Target, a TonB family protein from Accumulibacter sp. (possibly a single domain): MYGGAAAREVDAADSRSGAATPGTAISADDLRQYRVDLAIASRRFKRYPVLARERGWEGRVEVAVTVSAWQPRPQLSLFRSSGHAALDQQAVAMLEQASASTALPAGLKGRDFRLLLPVDFMLDDDR

Starting antibody Fv: VH: EVQLVESGGGLVQPGGSLRLSCAASGYTKSFSEMNWVRQAPGKGLEWVGWIDENNGGTTYAADFKRRFTFSLDTSKSTAYLQMNSLRAEDTAVYYCAKLTFKNSPSKKWIIVWGQGTLVTVSS VL: DIQLTQSPSSLSASVGDRVTITCSASQDVMEIFNWYQQKPGKAPKVLIYFASFKSSGVPSRFSGSGSGTDFTLTISSLQPEDFATYYCQQLFSYLDTFGQGTKVEIK

Predicted structure:
């Protein structure tokens, strides 16, 4: 199920961070749930930038969501560019807005972790 | 708890117009999307689009964006689908479906479907 | 649009058989992916939320798995009431899409 993919992404992200919190494992289900919650919440903030639509720009942006035990807010940053700054900026902005309205599951509070979320910009219905 | 009831379907001639209603009860407004999905006789499900019940933002599938319009009446907890310039291929059962958070300690996403309303476009 | 291709389009199986339906997405959709059951004359009913979360009241014989582009719905022991058409849906994209459906017939 989703736990497999979320667990893999979470496991990969945790292993890339190189420093899991000693003595406690971050729940794969909690990470998966948070990632899903952010992705769904972000849909209502998604806008196709006017310039990108006019120019026919499309692409995938990967956004990093970094959570530190000592910091109250997730930090969002660009992980992989779509090749178009307008799309990159919109993807980061929409997930920033989603993170402000998305609660951390109790099991993730006070933990260090990073998640990657893809955002696709496609113009299939606007051609 | 959350329930959706569509209405407004019926027989209409090609080129005509029809407005469908989707009345909601028992829902919360947090992260709520109202989706429209149709199913032509003997065919699969086809997503028409959605409206954000909080800000009124809309997204339509390409085939529908010039002829179909979503709207809301929040005082009646009702979403509308206005269909114009109807064609025979628009004959289908039209469903509304709501994606929302369950207002509970577990905070789970839920999807609720209405029963559907039949639109028949025929001369 | 993100295309979803279900396999098979239809199948016949005996009561008690293990049934597997697959859905392949043309692009990575994370786990933002649902499975529905629809019986003739009825509205679709969600079976599986977000790749593997079972909806309330769904029998234990149903399970979902997968992430990214390849998703699977499994019925571990087919029952007569599982006669239905099953649809996958992605909700990741700006534009939602459904698979074409898989009709399950019991012999």
């Amino acid at each position: 199920m989703y736990g497999g993919a979320a667990a893999r992404e979470v496991d990969a992200a945790d292993s890339r961070s190189g420093a899991a919190t000693p003595g406690t494992a971050i729940s794969a289900d909690d990470l998966r749930q948070y990632r899903v919650d952010l992705a769904i919440a972000s849909r209502r903030f998604k806008r196709y930038p006017v310039l990108a639509r006019e120019r026919g720009w499309e692409g995938r942006v990967e956004v990093a969501v970094t959570v530190s035990a000592w910091q109250p807010r997730p930090q969002l940053s660009l992980f992989r560019s779509s090749g178009h700054a307008a799309l990159d900026q919109q993807a980061v902005a929409m997930l920033e807005q989603a993170s402000a309205s998305t609660a951390l599951p109790a099991g993730l509070k006070g933990r260090d972790f990073r998640l990657l979320l893809p955002v696709d910009f496609m113009l299939d219905d606007d051609r | 708890e959350v329930q959706l009831v569509e209405s407004g379907g019926g027989l209409v001639q090609p080129g005509g117009s029809l407005r469908l209603s989707c009345a909601a009860s028992g829902y919360t407004k947090s992260f709520s999307e109202m989706n429209w999905v149709r199913q032509a006789p003997g065919k699969g499900l086809e997503w028409v689009g959605w409206i954000d019940e909080n800000n009124g933002g809309t997204t339509y599938a390409a085939d529908f964006k010039r002829r179909f319009t979503f709207s809301l009446d929040t005082s009646k907890s009702t979403a509308y689908l206005q269909m114009n310039s109807l064609r025979a291929e628009d004959t289908a059962v039209y469903y509304c479906a709501k994606l929302t958070f369950k207002n509970s300690p577990s905070k789970k996403w839920i999807i609720v479907w209405g029963q559907g309303t039949l639109v028949t476009v025929s001369s | 649009d993100i295309q979803l291709t279900q396999s098979p389009s239809s199948l016949s199986a005996s009561v008690g058989d293990r049934v597997t339906i697959t859905c392949s997405a043309s692009q990575d959709v994370m786990e933002i992916f649902n499975w529905y059951q629809q019986k003739p004359g009825k509205a679709p009913k969600v079976l599986i939320y977000f790749a593997s979360f079972k909806s309330s009241g769904v029998p234990s014989r149903f399970s979902g798995s997968g992430s990214g582009t390849d998703f699977t719905l499994t019925i571990s022991s087919l029952q007569p009431e599982d006669f239905a058409t099953y649809y996958c849906q992605q909700l990741f994209s700006y534009l939602d899409t459904f698979g074409q459906g898989t009709k399950v017939e019991i012999k």

The site centres on a helical stretch where hydrophobic Val36, Ala39 and Ile40 lie among Arg32, Arg35, Asp37, Arg43 and Arg44. Strand residues Arg60 and Pro118 and loop residues Lys46 and Asp124 extend it. Binder residues are marked HC (heavy chain) or LC (light chain), unmarked residues are the target's, and numbering is sequential along each chain.

All structures and binding effects here are predicted by computation, not measured. Each candidate is built on and compared with the template, the best design so far.

## Candidate 1

HC D52S + LC S52T is predicted to be harmful. HC Ser52 in CDR-H2 hydrogen-bonds to the backbone of Arg44, which the aspartate only grazed, but LC Thr52 in CDR-L2 loses the serine's hydrogen bond to Arg32. The pose shifts, and HC Lys65 loses its salt bridge to Asp126. Removing an acid near an arginine may contribute.

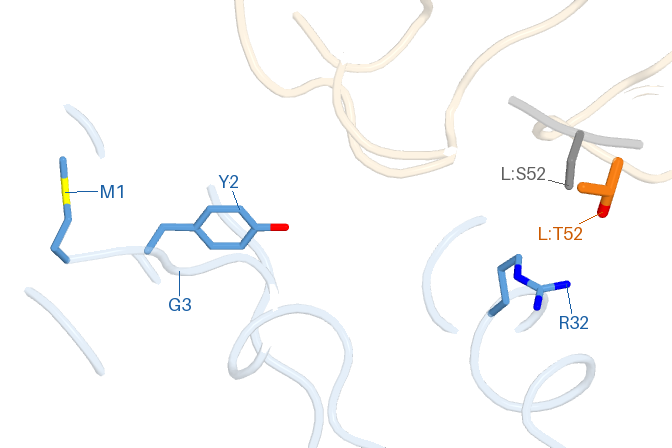
LC S52T near target Arg32, with the old side chain gray, the new one orange and target residues blue. Each close-up shows one of several predicted models, with close polar atoms joined by dashes; the text counts only contacts that most of the models share.

## Candidate 2

HC F31Y + HC L99F + LC F92G scores far below the template. Originally HC Phe31 packs against Ala41 and Arg44, HC Leu99 against Ile40, and LC Phe92 against Pro118. No reliable pose emerges, so crowding at Ile40 and lost cover over Pro118 are only possible explanations.

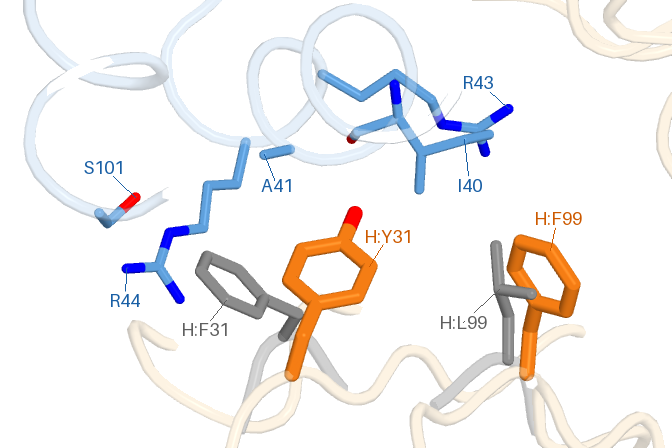
HC F31Y + HC L99F laid onto the template's pose, near Ile40, Ala41, Arg43 and Arg44.

## Candidate 3

HC L99Y + LC A51E is expected to reduce affinity sharply. LC Ala51 had no stable target contact, and the new placement is again uncertain. Both candidates with an aromatic at HC 99 fare badly, suggesting that this CDR-H3 position beside Ile40 has little room, though neither isolates the edit.

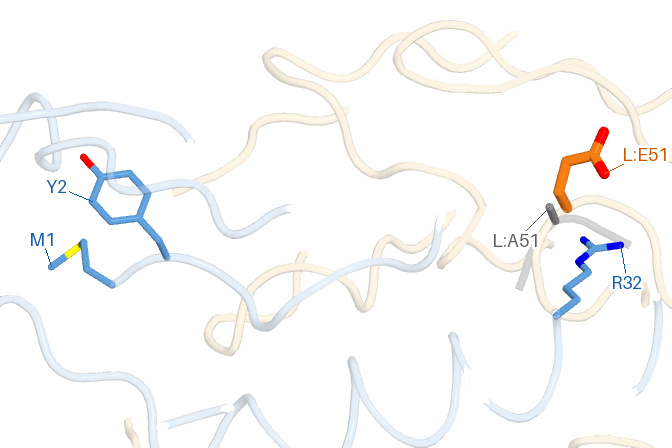
LC A51E with Met1, Tyr2 and Arg32.

## Candidate 4

For LC F50S + LC F92L, the predicted effect is negative. LC Ser50 keeps contact with Val36 but loses the phenylalanine's packing on Ile40 and backbone hydrogen bond to Arg32. LC Leu92 only brushes Pro118 and Asp120. The binder shifts, gaining some contacts but losing the LC Leu91 backbone bond to Arg43. Smaller side chains probably cover these nonpolar surfaces less well.

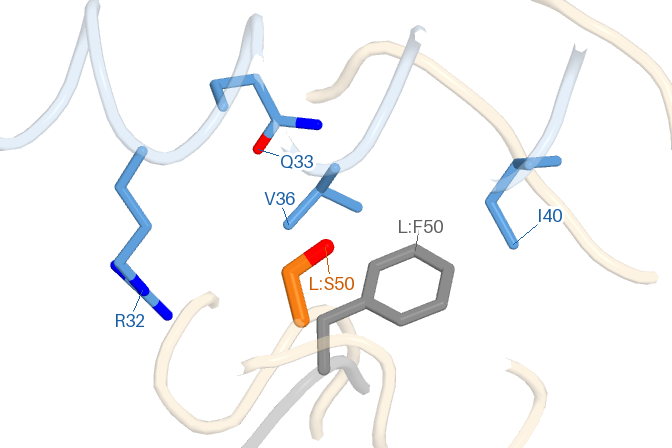
LC F50S beside Arg32, Gln33, Val36 and Ile40.

## Candidate 5

HC F31Y + LC D96N scores above the template. In a shifted pose, HC Tyr31 in CDR-H1 still packs against Arg44 but leaves Ala41, while LC Asn96 in CDR-L3 trades a salt bridge with Arg43 for a marginal contact. These contacts do not explain the gain, although later models show the tyrosine also reaching Ile40 and hydrogen-bonding to Arg43. Both edits carry forward.

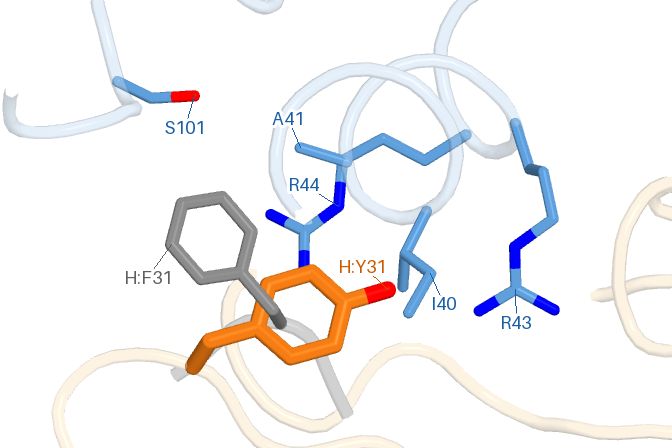
HC F31Y near Ile40, Ala41, Arg43 and Arg44.

## Candidate 6

HC Y31G + LC S52F + LC F92Y is predicted to be harmless but no improvement. HC Gly31 replaces ring packing on Arg44 with a backbone hydrogen bond, and LC Phe52 packs against Arg32 instead of hydrogen-bonding to it. LC Tyr92 exchanges Pro118 packing for a hydrogen bond to Asp120. These trades may cancel, and the template stays.

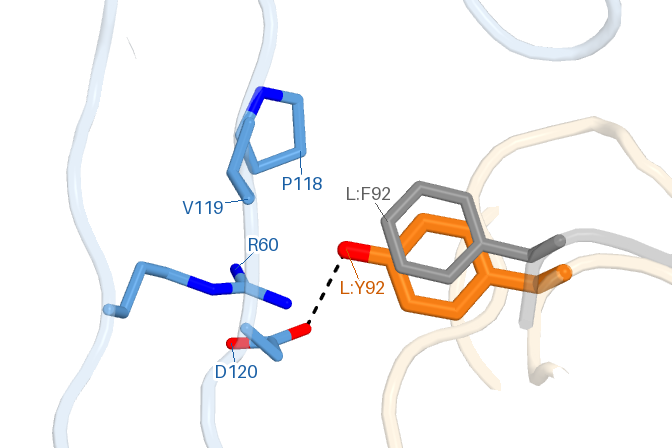
LC F92Y near Arg60, Pro118 and Asp120.

## Candidate 7

LC M30I + LC S52V + LC F53W is expected to enhance affinity. LC Ile30 in CDR-L1 keeps the methionine's contacts with Arg35 and Pro118 but loses Ala39. LC Val52 packs against Arg32 in place of a hydrogen bond, while LC Trp53 does not steadily retain the phenylalanine's Arg32 contact. The pose shifts, and the source of the gain is unclear. All three edits enter the template.

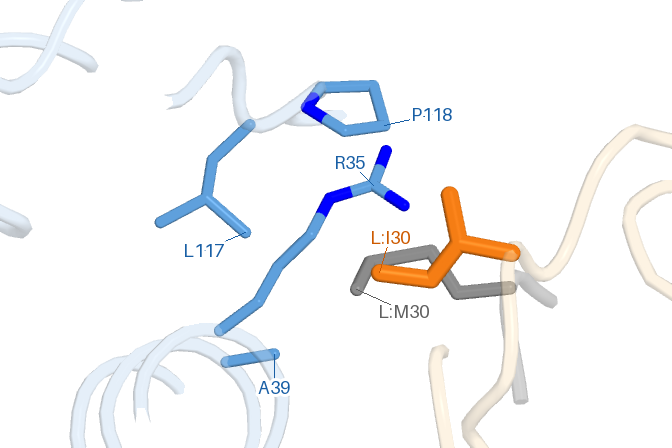
LC M30I among Arg35, Ala39, Leu117 and Pro118.

## Candidate 8

HC Y31K + HC N54G scores level with the template. HC Tyr31 had packed against Ile40 and Arg44 and hydrogen-bonded to Arg43, whereas the lysine merely skims Ser101. HC Gly54 loses the asparagine's hydrogen bond to Arg44. The contacts do not explain this tolerance, but neither side chain appears indispensable. The edits are not kept.

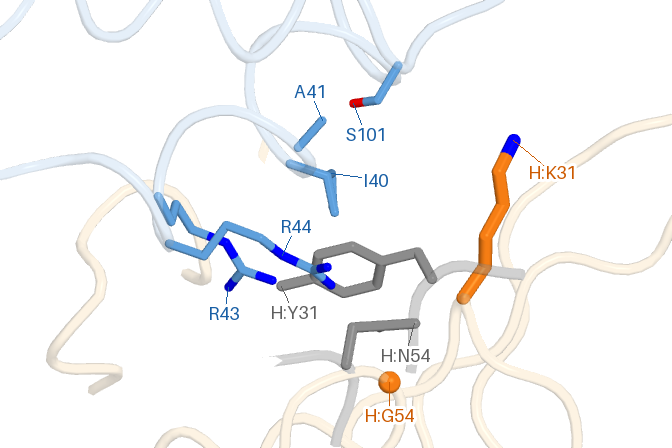
HC Y31K + HC N54G with Ile40, Arg43, Arg44 and Ser101.

## Candidate 9

HC Y31F + LC S93D + LC N96G is expected to be a weaker binder. HC Phe31 retains only a faint Arg44 contact. LC positions 93 and 96 both lay at the edge of Arg43; now LC Asp93 forms a salt bridge with Lys46 and LC Gly96 makes no stable contact. Since candidates with glycine or lysine at HC 31 hold level, the CDR-L3 edits may matter more than the lost tyrosine.

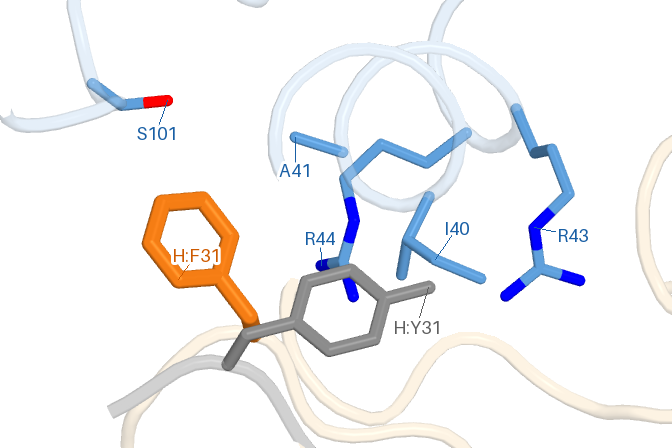
HC Y31F near Ile40, Arg43 and Arg44.

## Candidate 10

The predicted effect of LC E31K + LC S93N is negative. LC Glu31 had packed against Arg32 and formed a salt bridge with Arg35. The lysine keeps the packing but loses the bridge and brings positive charge close to Arg32. This repulsion plausibly outweighs the new hydrogen bond from LC Asn93 to Asp125.

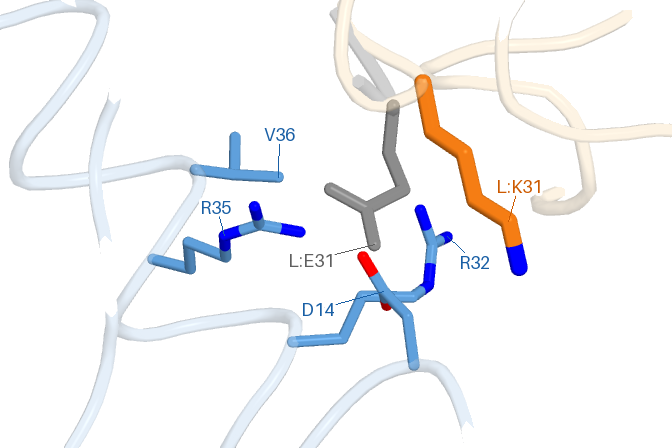
LC E31K beside Arg32, Arg35 and Val36.

## Candidate 11

HC F101Y + LC I32K is predicted to be very harmful. HC Phe101 had only grazed Asp37, whereas LC Ile32 packed against Val36, Ala39 and Ile40. The candidate has no dependable pose, but placing a charge on this hydrophobic patch, with arginines nearby, is the likelier cause.

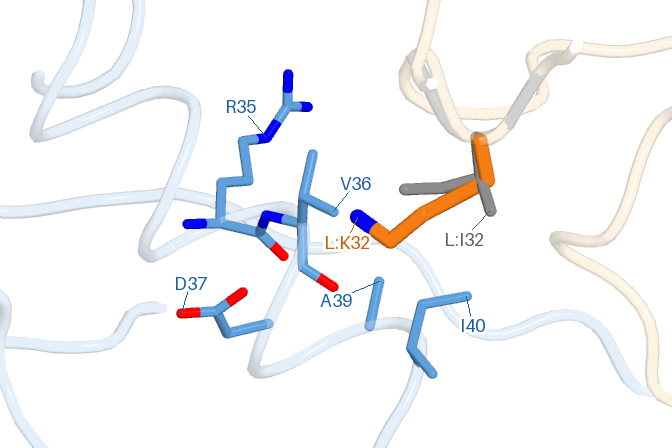
LC I32K laid onto the template's pose, near Val36, Ala39 and Ile40.

## Candidate 12

LC F50L + LC Y94D scores below the template. LC Leu50 still covers Val36 and Ile40 but lacks the backbone bond to Arg32. LC Asp94 keeps the tyrosine's packing against Lys46 and adds a salt bridge. The cost may lie in the shifted pose, where HC Trp50 and HC Asp52 lose their hold on Arg44 and HC Tyr31 leaves Ile40.

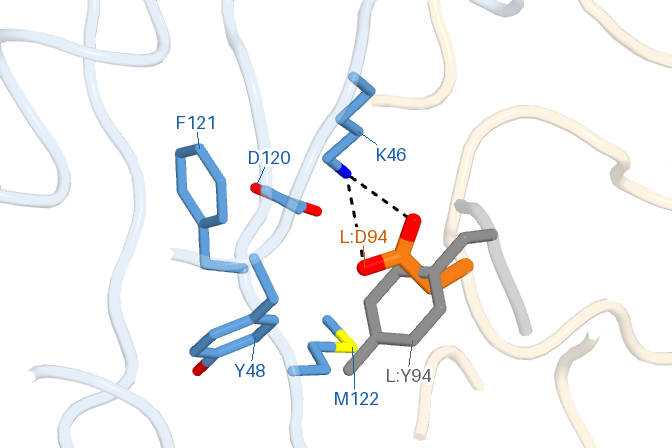
LC Y94D near Lys46, Tyr48 and Met122, with the old binder laid onto the new pose.

## Candidate 13

HC W109I + LC N96E is expected to be a much weaker binder. In CDR-H3, HC Ile109 packs against Asp37 and Ile40 but cannot donate the tryptophan's hydrogen bond to Asp37, which may leave that carboxylate poorly satisfied. LC Glu96 restores a salt bridge to Arg43, yet, as Candidate 5 also suggests, an acid here offers no evident advantage.

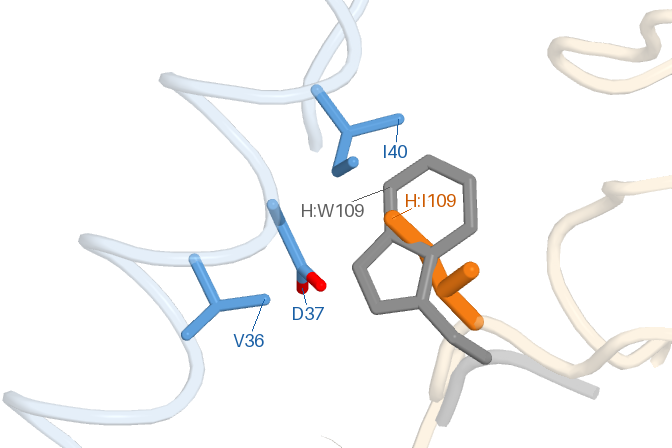
HC W109I beside Val36, Asp37 and Ile40, with the old binder laid onto the new pose.

## Candidate 14

LC I32V + LC V52S is predicted to be helpful. LC Val32 keeps Val36 and Ile40 while releasing Ala39. LC 52 returns to serine and gives up its packing against Arg32. The smaller hydrophobe may let the helix settle better in the shifted pose, though the contacts alone do not account for the gain. Both edits are retained.

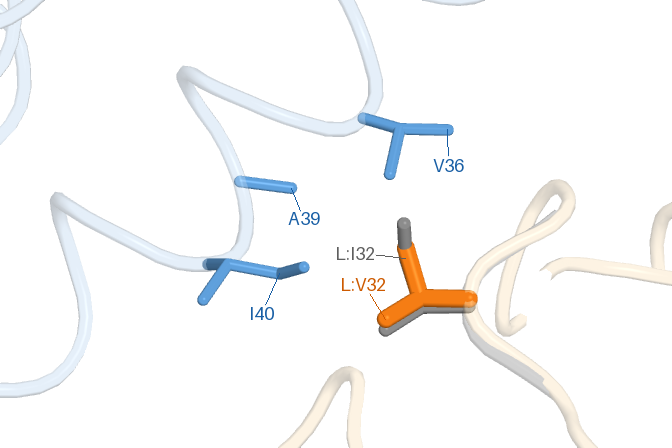
LC I32V against Val36, Ala39 and Ile40, with the old binder laid onto the new pose.

## Candidate 15

For HC G57K + LC Y94S, the predicted effect is neutral. HC Lys57 hydrogen-bonds to the backbone of Arg44 and Lys46, where glycine had no stable contact. LC Ser94 loses the tyrosine's packing against Arg43 and Lys46, only brushing the former. Gain and loss may balance, and the template is unchanged.

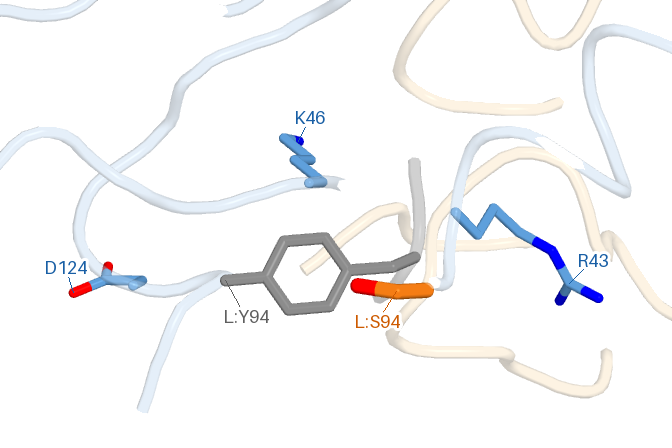
LC Y94S near Arg43, Lys46 and Asp124.

## Final design and site preferences

The best design is Candidate 14: VH: EVQLVESGGGLVQPGGSLRLSCAASGYTKSYSEMNWVRQAPGKGLEWVGWIDENNGGTTYAADFKRRFTFSLDTSKSTAYLQMNSLRAEDTAVYYCAKLTFKNSPSKKWIIVWGQGTLVTVSS VL: DIQLTQSPSSLSASVGDRVTITCSASQDVIEVFNWYQQKPGKAPKVLIYFASWKSSGVPSRFSGSGSGTDFTLTISSLQPEDFATYYCQQLFSYLNTFGQGTKVEIK

It carries HC F31Y + LC M30I + LC I32V + LC F53W + LC D96N relative to the start and is predicted to be a much stronger binder, with a confidently modelled interface.

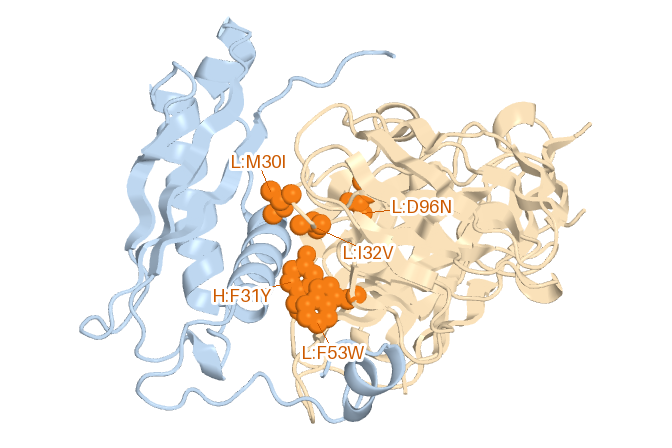
The final complex, with the target pale blue, the binder pale orange and side chains that differ from the start as orange spheres.

Because every candidate combines edits, individual preferences remain inferences. The predictions favor hydrophobic cover over Val36 and Ile40, from a compact aliphatic residue at LC 32 and phenylalanine at LC 50. HC Trp109 both packs against Ile40 and donates a hydrogen bond to Asp37, while LC Ile30 and LC Phe92 cover Pro118.

Around this core, the favored design pairs acids with arginines: LC Glu31 with Arg35, LC Asp28 with Arg60, HC Glu33 with Arg43 and HC Asp52 with Arg44. Aromatic rings also lie against the basic side chains, with LC Trp53 on Arg32, HC Trp50 on Arg44 and the more replaceable HC Tyr31 and LC Tyr94 on Arg44 and Lys46, respectively.

The predictions argue against lysine at LC 31 or 32, aromatics at HC 99, smaller residues at LC 50 and loss of HC Trp109. They favor neutral asparagine at LC 96, and no candidate that adds an acid to CDR-L3 improves on its template, despite the salt bridge each one gains.